# Mutating a nanobody against a cyclophilin-like protein

The target is a cyclophilin-like domain-containing protein from Alphaproteobacteria: MAQDRILISSEWGNVTAELADNAAVDALVRMLPITIGMRDHLRQEKTGNLPEALPEAPRQRDFSAGTLGLWGSDDFVIYYRSGRVPQPGIVILGTVTGDDSIFDCPGSIAVQLQRVR

The starting nanobody, numbered sequentially along its chain, is: QVQLQESGGGLVQAGGSLRLSCAASGYTVSDNNNGWYRQAPGKEREFVAAIIFDGRTIYADSVKGRFTISRDNAKNTVYLQMNSLKPEDTAVYYCAALVYSGTSSKFYWGQGTQVTVSS

This is the structural model for those sequences.
Amino acid sequence: MAQDRILISSEWGNVTAELADNAAVDALVRMLPITIGMRDHLRQEKTGNLPEALPEAPRQRDFSAGTLGLWGSDDFVIYYRSGRVPQPGIVILGTVTGDDSIFDCPGSIAVQLQRVR
Amino acid sequence: QVQLQESGGGLVQAGGSLRLSCAASGYTVSDNNNGWYRQAPGKEREFVAAIIFDGRTIYADSVKGRFTISRDNAKNTVYLQMNSLKPEDTAVYYCAALVYSGTSSKFYWGQGTQVTVSS
Repeated sequence: MAQDRILISSEWGNVTAELADNAAVDALVRMLPITIGMRDHLRQEKTGNLPEALPEAPRQRDFSAGTLGLWGSDDFVIYYRSGRVPQPGIVILGTVTGDDSIFDCPGSIAVQLQRVR
Repeated sequence: QVQLQESGGGLVQAGGSLRLSCAASGYTVSDNNNGWYRQAPGKEREFVAAIIFDGRTIYADSVKGRFTISRDNAKNTVYLQMNSLKPEDTAVYYCAALVYSGTSSKFYWGQGTQVTVSS
């Protein structure tokens, strides 16, 4: 299967991510482009709410730095540190293919998510 | 209903120590992520320390080696032990929590406690 990719754009820079293959990703792609405000949570992650909830997909608890995750049904998360979440876990939406360290800083940022051909 | 109540702030001389407490209710501290932020007059609120669900700790560079975050699960309380205090540590300190619930997560703030470090 060909993997879809997205561009994550912000005032701090841009990164590309390779998307996973699941029903939540399919729904995410259909809503693009979107702009979401993201906040820093405890210097582990940037998080923002999607405009619509995504359908369920398999979840896991562990993640590595660079993971794009979904907590609940609409909490979009960029993890810039490896870690773990409690049950029921996150849906893996994708992985940053460039330098995720642009998000390893304090503060809030607006990001635009858009498809890449 | 989630509530966070800080205590233990006060006036202390440079080089001294202080321990802040954050009593949490409405969620279980050991099942969630907890932390401390601070805000000095005229500055933005900044991260100080966190203790993550899985036990990992994270510190701002400016406090690493001097501050220690911990939790007491039986008392549902988070602590910030602050040693070797400096005048630049003067700020209102806020307890914070990222609480996982059902289909979402929410970030909560305490009301803050003043720490003043005199030279």

All structures and binding outcomes here are computer predictions, and none has been measured.

Round 1. N33S, in CDR1, is far superior by the score and becomes the running best. The asparagine rests against target L42, whereas the shorter serine only grazes it. Meanwhile, binder I52 gains contact with L42, and binder I58 with target Q44. Withdrawing this side chain may let CDR2 settle more closely against the target.

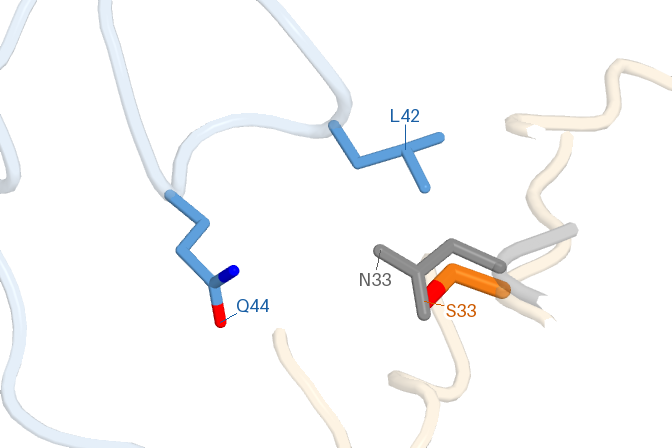
N33S beside target L42 and Q44, with the old side chain gray, the new one orange and target residues blue. The close-ups each come from a single predicted structure, whose polar contacts are dashed; only those that persist from model to model count as bonds in the text.

Round 2. I52M+D54T+Y100F gives a poorer predicted binder and is set aside. In CDR2, methionine keeps the contacts with target L42 and Q44, but threonine loses the aspartate's hydrogen bond to the backbone of target R84. In CDR3, phenylalanine loses contact with target V85. Binder R56 and I58 also let go of Q44, and this round cannot separate the costs.

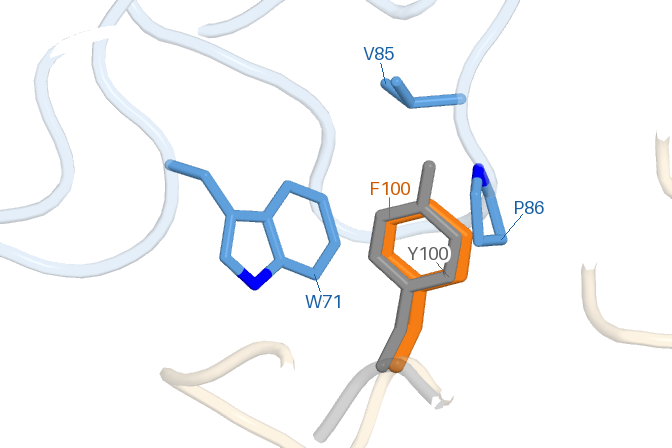
Y100F with target W71, V85 and P86.

Round 3. S33A is predicted to be strongly deleterious, so serine stays. Both residues only brush target L42, yet removing the hydroxyl has effects across CDR2: I52 leaves L42, while D54 and R56 lose their hydrogen bonds to target R84 and Q44, respectively. The serine's polarity may help position that neighbouring loop, since smallness alone is not enough.

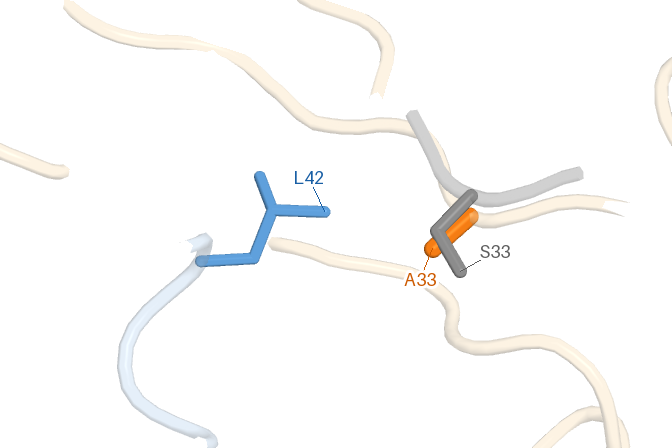
S33A next to target L42.

Round 4. G35I+R56Q+I58S is far inferior by the score and is dropped. In the running best, G35 lies at the edge of target L42, R56 hydrogen-bonds to target Q44 and the S82 backbone, and I58 lies against target R43, Q44 and R81. The variant cannot be placed reliably on the target, so its contacts are unknown. Isoleucine might crowd the space near L42, but no single mutation can be blamed.

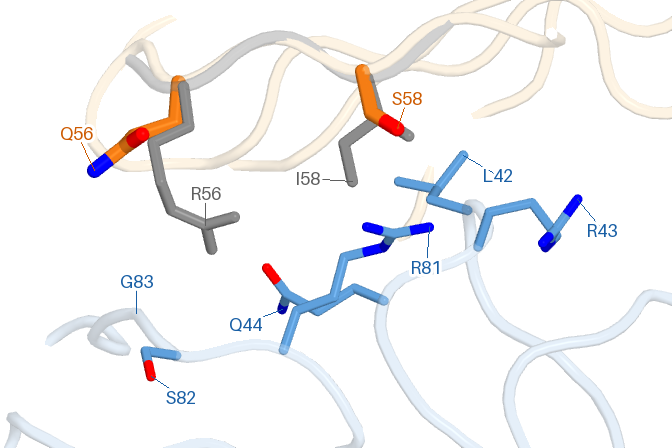
R56Q+I58S laid onto the earlier design's pose, near target R43, Q44, R81 and S82.

Round 5. N34V, in CDR1, makes a poorer predicted binder than the running best. Asparagine and valine both make only glancing contact with target L42, and the contacts do not explain the decline.

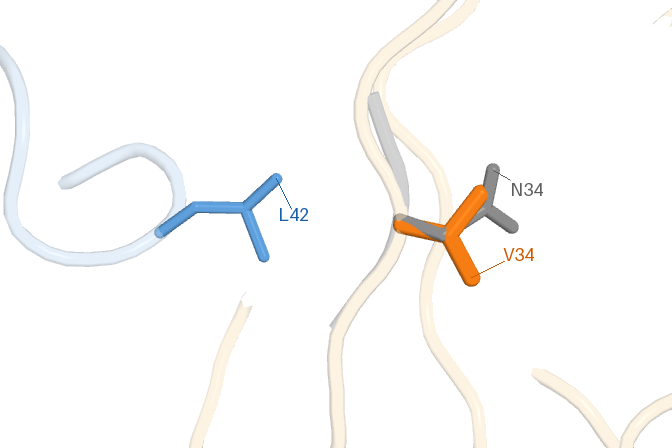
N34V next to target L42.

Round 6. S33D+I52M+R56S is predicted to be neutral and is not carried forward. Aspartate skims target L42 and Q44, and methionine packs against both as isoleucine does. S56 has no lasting contact with the target, while binder D54 and S105 lose hydrogen bonds to target R84 and D75, respectively. Either those bonds matter little or something offsets their loss. In this combination, at least, position 33 accepts another short polar residue.

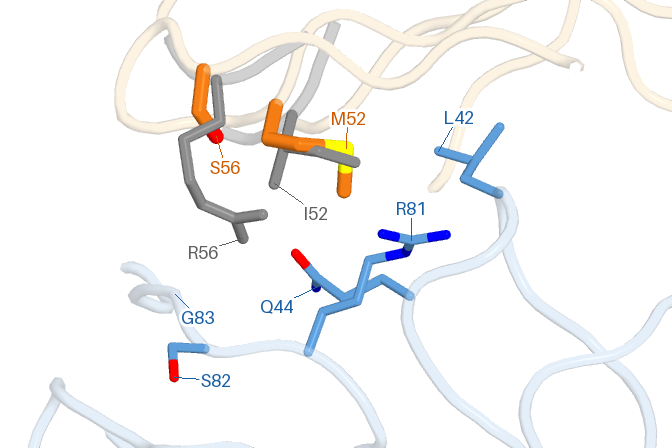
I52M+R56S with target L42, Q44, R81 and S82.

Round 7. I58L, in CDR2, is inferior by the score, so isoleucine remains. Leucine still meets target R43 and R81 but no longer reaches Q44. The two side chains have the same size and similar hydrophobicity, which suggests that the position of the branch matters for fitting against these long polar residues.

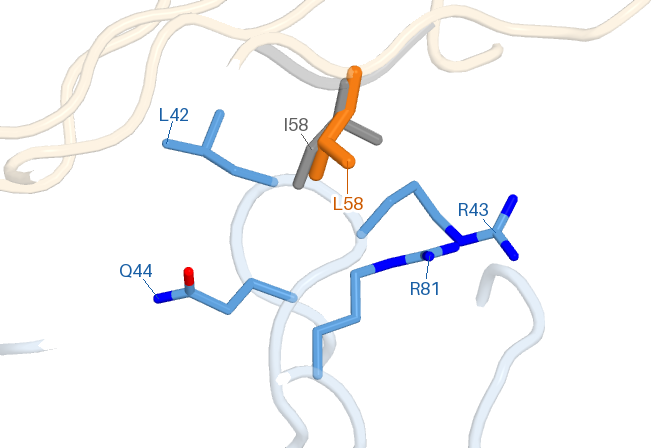
I58L among target R43, Q44 and R81.

Round 8. Y100F on its own is predicted to be deleterious and is discarded. The ring stays against target W71 and P86 but loses V85, and binder I58 slips away from target Q44. Both losses also appear in round 2. No hydrogen bond to the target is seen for the tyrosine hydroxyl, so its value may lie in extra reach or in positioning the ring.

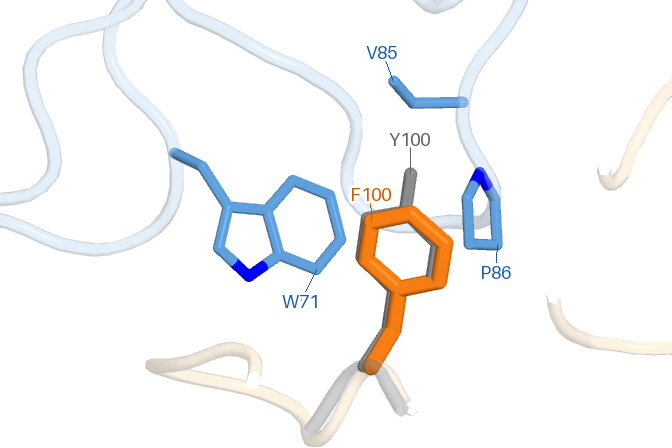
Y100F beside target W71, V85 and P86.

Round 9. S33R+I58L+S101L yields a much poorer predicted binder and is not kept. Arginine presses against target L42 and Q44 and forms a salt bridge with E45, but binder I52 loses both L42 and Q44, and binder D54 loses its bond to target R84. L58 again misses Q44, and L101 in CDR3 gives up the serine's backbone hydrogen bond to target W71. The long arginine may displace CDR2; whatever the cause, the new salt bridge does not rescue the combination.

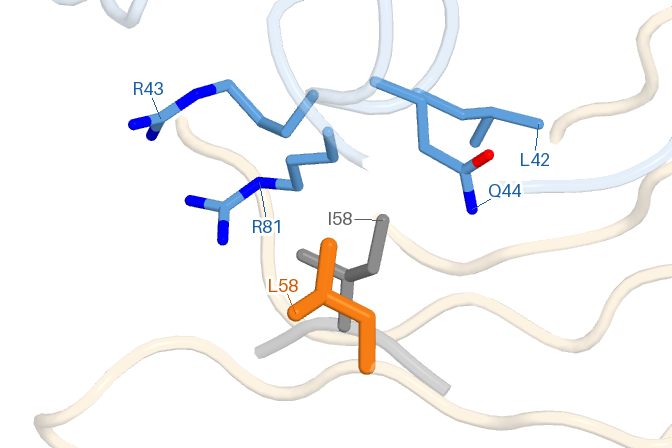
I58L with target L42, R43, Q44 and R81.

Round 10. R56S alone is about level by the score, leaving the running best unchanged. The arginine's hydrogen bonds to target Q44 and the S82 backbone disappear without replacement, as does the bond from binder D54 to target R84. Such bonds may bring little net benefit when water can satisfy the same groups.

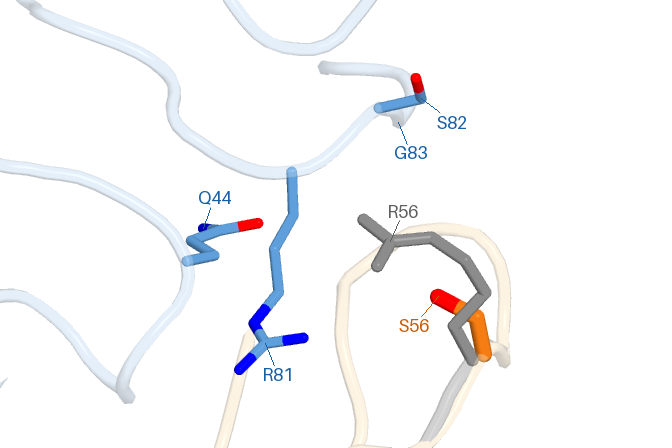
R56S near target Q44, R81, S82 and G83.

Round 11. D31S+A50T+T103F is predicted to be highly deleterious and is abandoned. Position 31 remains at the fringe of target P86, and position 50 remains against target L42. In CDR3, phenylalanine replaces light contact around target W71, G72 and S73 with packing on R59, G72 and P88. Binder S33 gains a hydrogen bond to target Q44, but binder I52 leaves L42 and D54 leaves target R84. Added bulk at 50 or 103 may shift CDR2, although neither is tested alone.

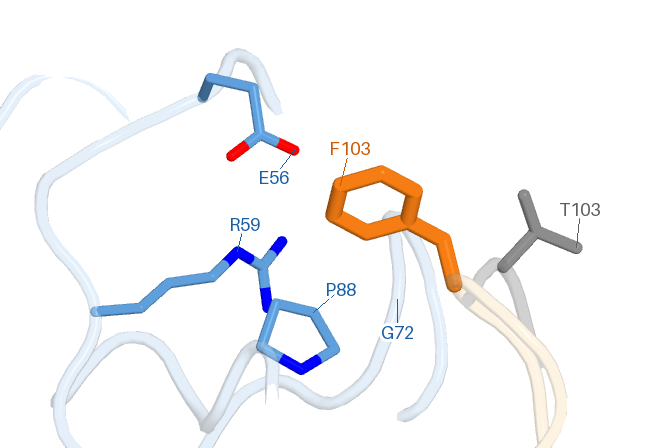
T103F with target R59, G72 and P88.

Round 12. I52Y produces a better predicted binder and joins N33S in the running best. Tyrosine preserves the packing against target L42 and Q44 and adds hydrogen bonds to the backbone of L42 and R43. Binder I58 loses contact with R43 and Q44, apparently an affordable price. Tyrosine probably suits this loop because its ring covers the leucine while its hydroxyl reaches the polar main chain.

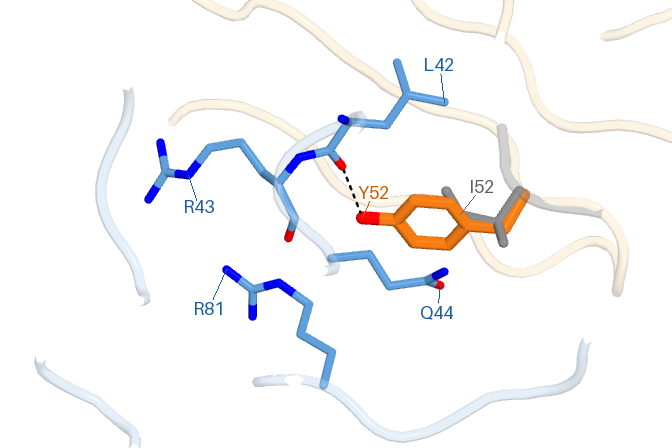
I52Y against target L42, R43 and Q44.

Round 13. R56H is neutral in the prediction and is not adopted. Histidine holds no stable contact in place of the arginine's bonds to target Q44 and S82, and binder D54 again loses its bond to target R84. As in round 10, these interactions appear dispensable.

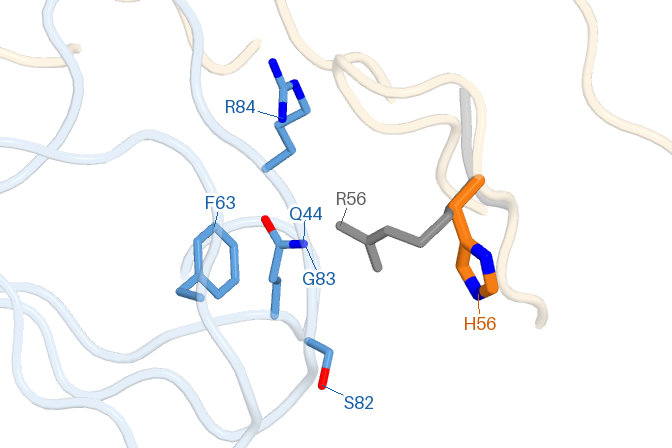
R56H near target Q44, S82, G83 and R84.

Round 14. R56S+T103V+S105E is superior by the score, and all three mutations enter the running best. R56S sheds the same bonds as before, and V103 only skirts the target from W71 to D75. E105, in CDR3, retains the serine's backbone hydrogen bond to target D75, adds hydrogen bonds to target H41 and T47, and packs against H41, T47, W71 and D75. It does so despite lying near the like charge of target E45. The longer side chain is a plausible source of the gain, but its effect is not separated from that of T103V.

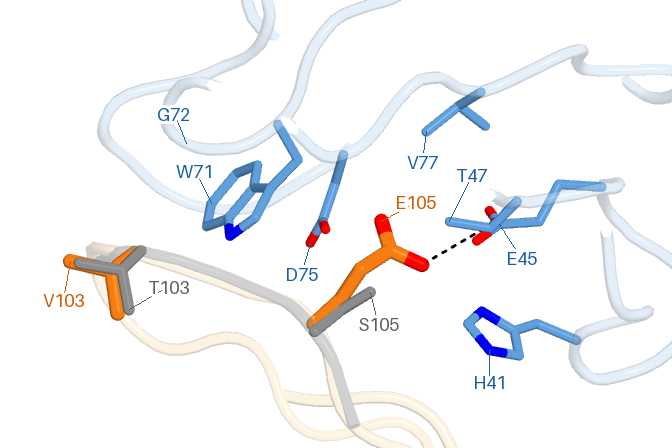
T103V+S105E with target H41, E45, T47, W71 and D75.

Round 15. With S33V, the design is a far poorer predicted binder, so serine is retained. Valine leans on target L42, which serine hardly reaches, while binder Y52 loses its packing on L42 and picks up target R81. Binder E105 also loses its hold on target T47. A hydrophobic contact at 33 seems to compete with a more useful one at 52, echoing round 1.

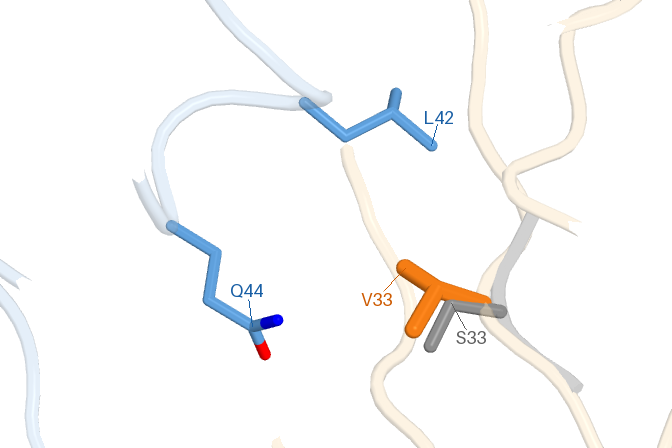
S33V beside target L42 and Q44.

Round 16. E105R is predicted to be neutral, and glutamate stays. Arginine forms salt bridges with target E45 and D75, still hydrogen-bonds to T47 and still lies against W71, but gives up H41. Binder V103 gains contact with target R59 and G72, including a backbone hydrogen bond to G72, while binder S101 and S104 lose their backbone bonds to W71. Gains and losses appear to cancel, suggesting that reach and hydrogen bonding matter more here than the sign of the charge.

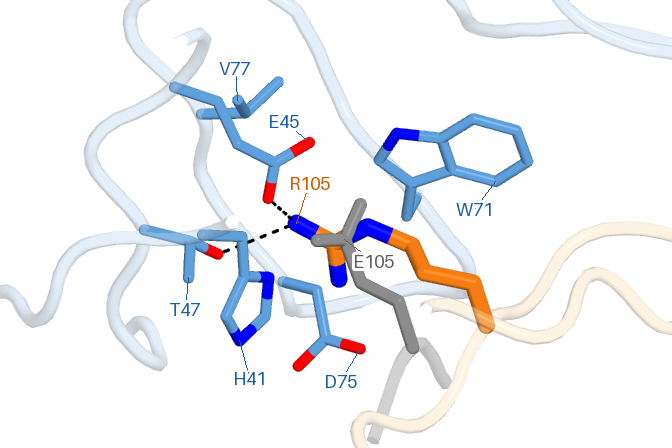
E105R among target H41, E45, T47, W71 and D75.

The best design overall, from round 14, carries N33S+I52Y+R56S+T103V+S105E and is a far better predicted binder than the start: QVQLQESGGGLVQAGGSLRLSCAASGYTVSDNSNGWYRQAPGKEREFVAAIYFDGSTIYADSVKGRFTISRDNAKNTVYLQMNSLKPEDTAVYYCAALVYSGVSEKFYWGQGTQVTVSS

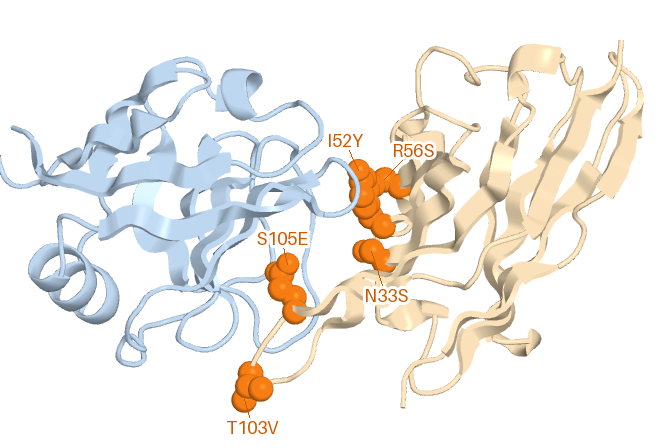
The final complex, with the target pale blue, the binder pale orange and side chains that differ from the start as orange spheres.

The predictions favor a binder that surrounds target L42. Binder Y37, F47, A50, Y52 and F107 do this, while L98 and F107 cover target H41, although of these only position 52 is tested alone. There, tyrosine is preferred to isoleucine and combines packing with hydrogen bonds to the target backbone. Position 33 does best with a short polar residue, particularly serine, that leaves L42 to its neighbours. Binder F53 and Y100 cover the patch around target V85 and P86, with tyrosine favored over phenylalanine at 100. Position 105 accommodates a long polar side chain of either charge reaching target T47 and W71, and position 56 tolerates serine or histidine in place of arginine.

The predictions argue against alanine, valine or asparagine at 33, valine at 34 and leucine at 58. Arginine at 33 and added bulk at 35, 50 or 103 also deserve caution, though that evidence comes only from combined mutations. Above all, they favor adding contacts in ways that leave binder position 52 seated against target L42.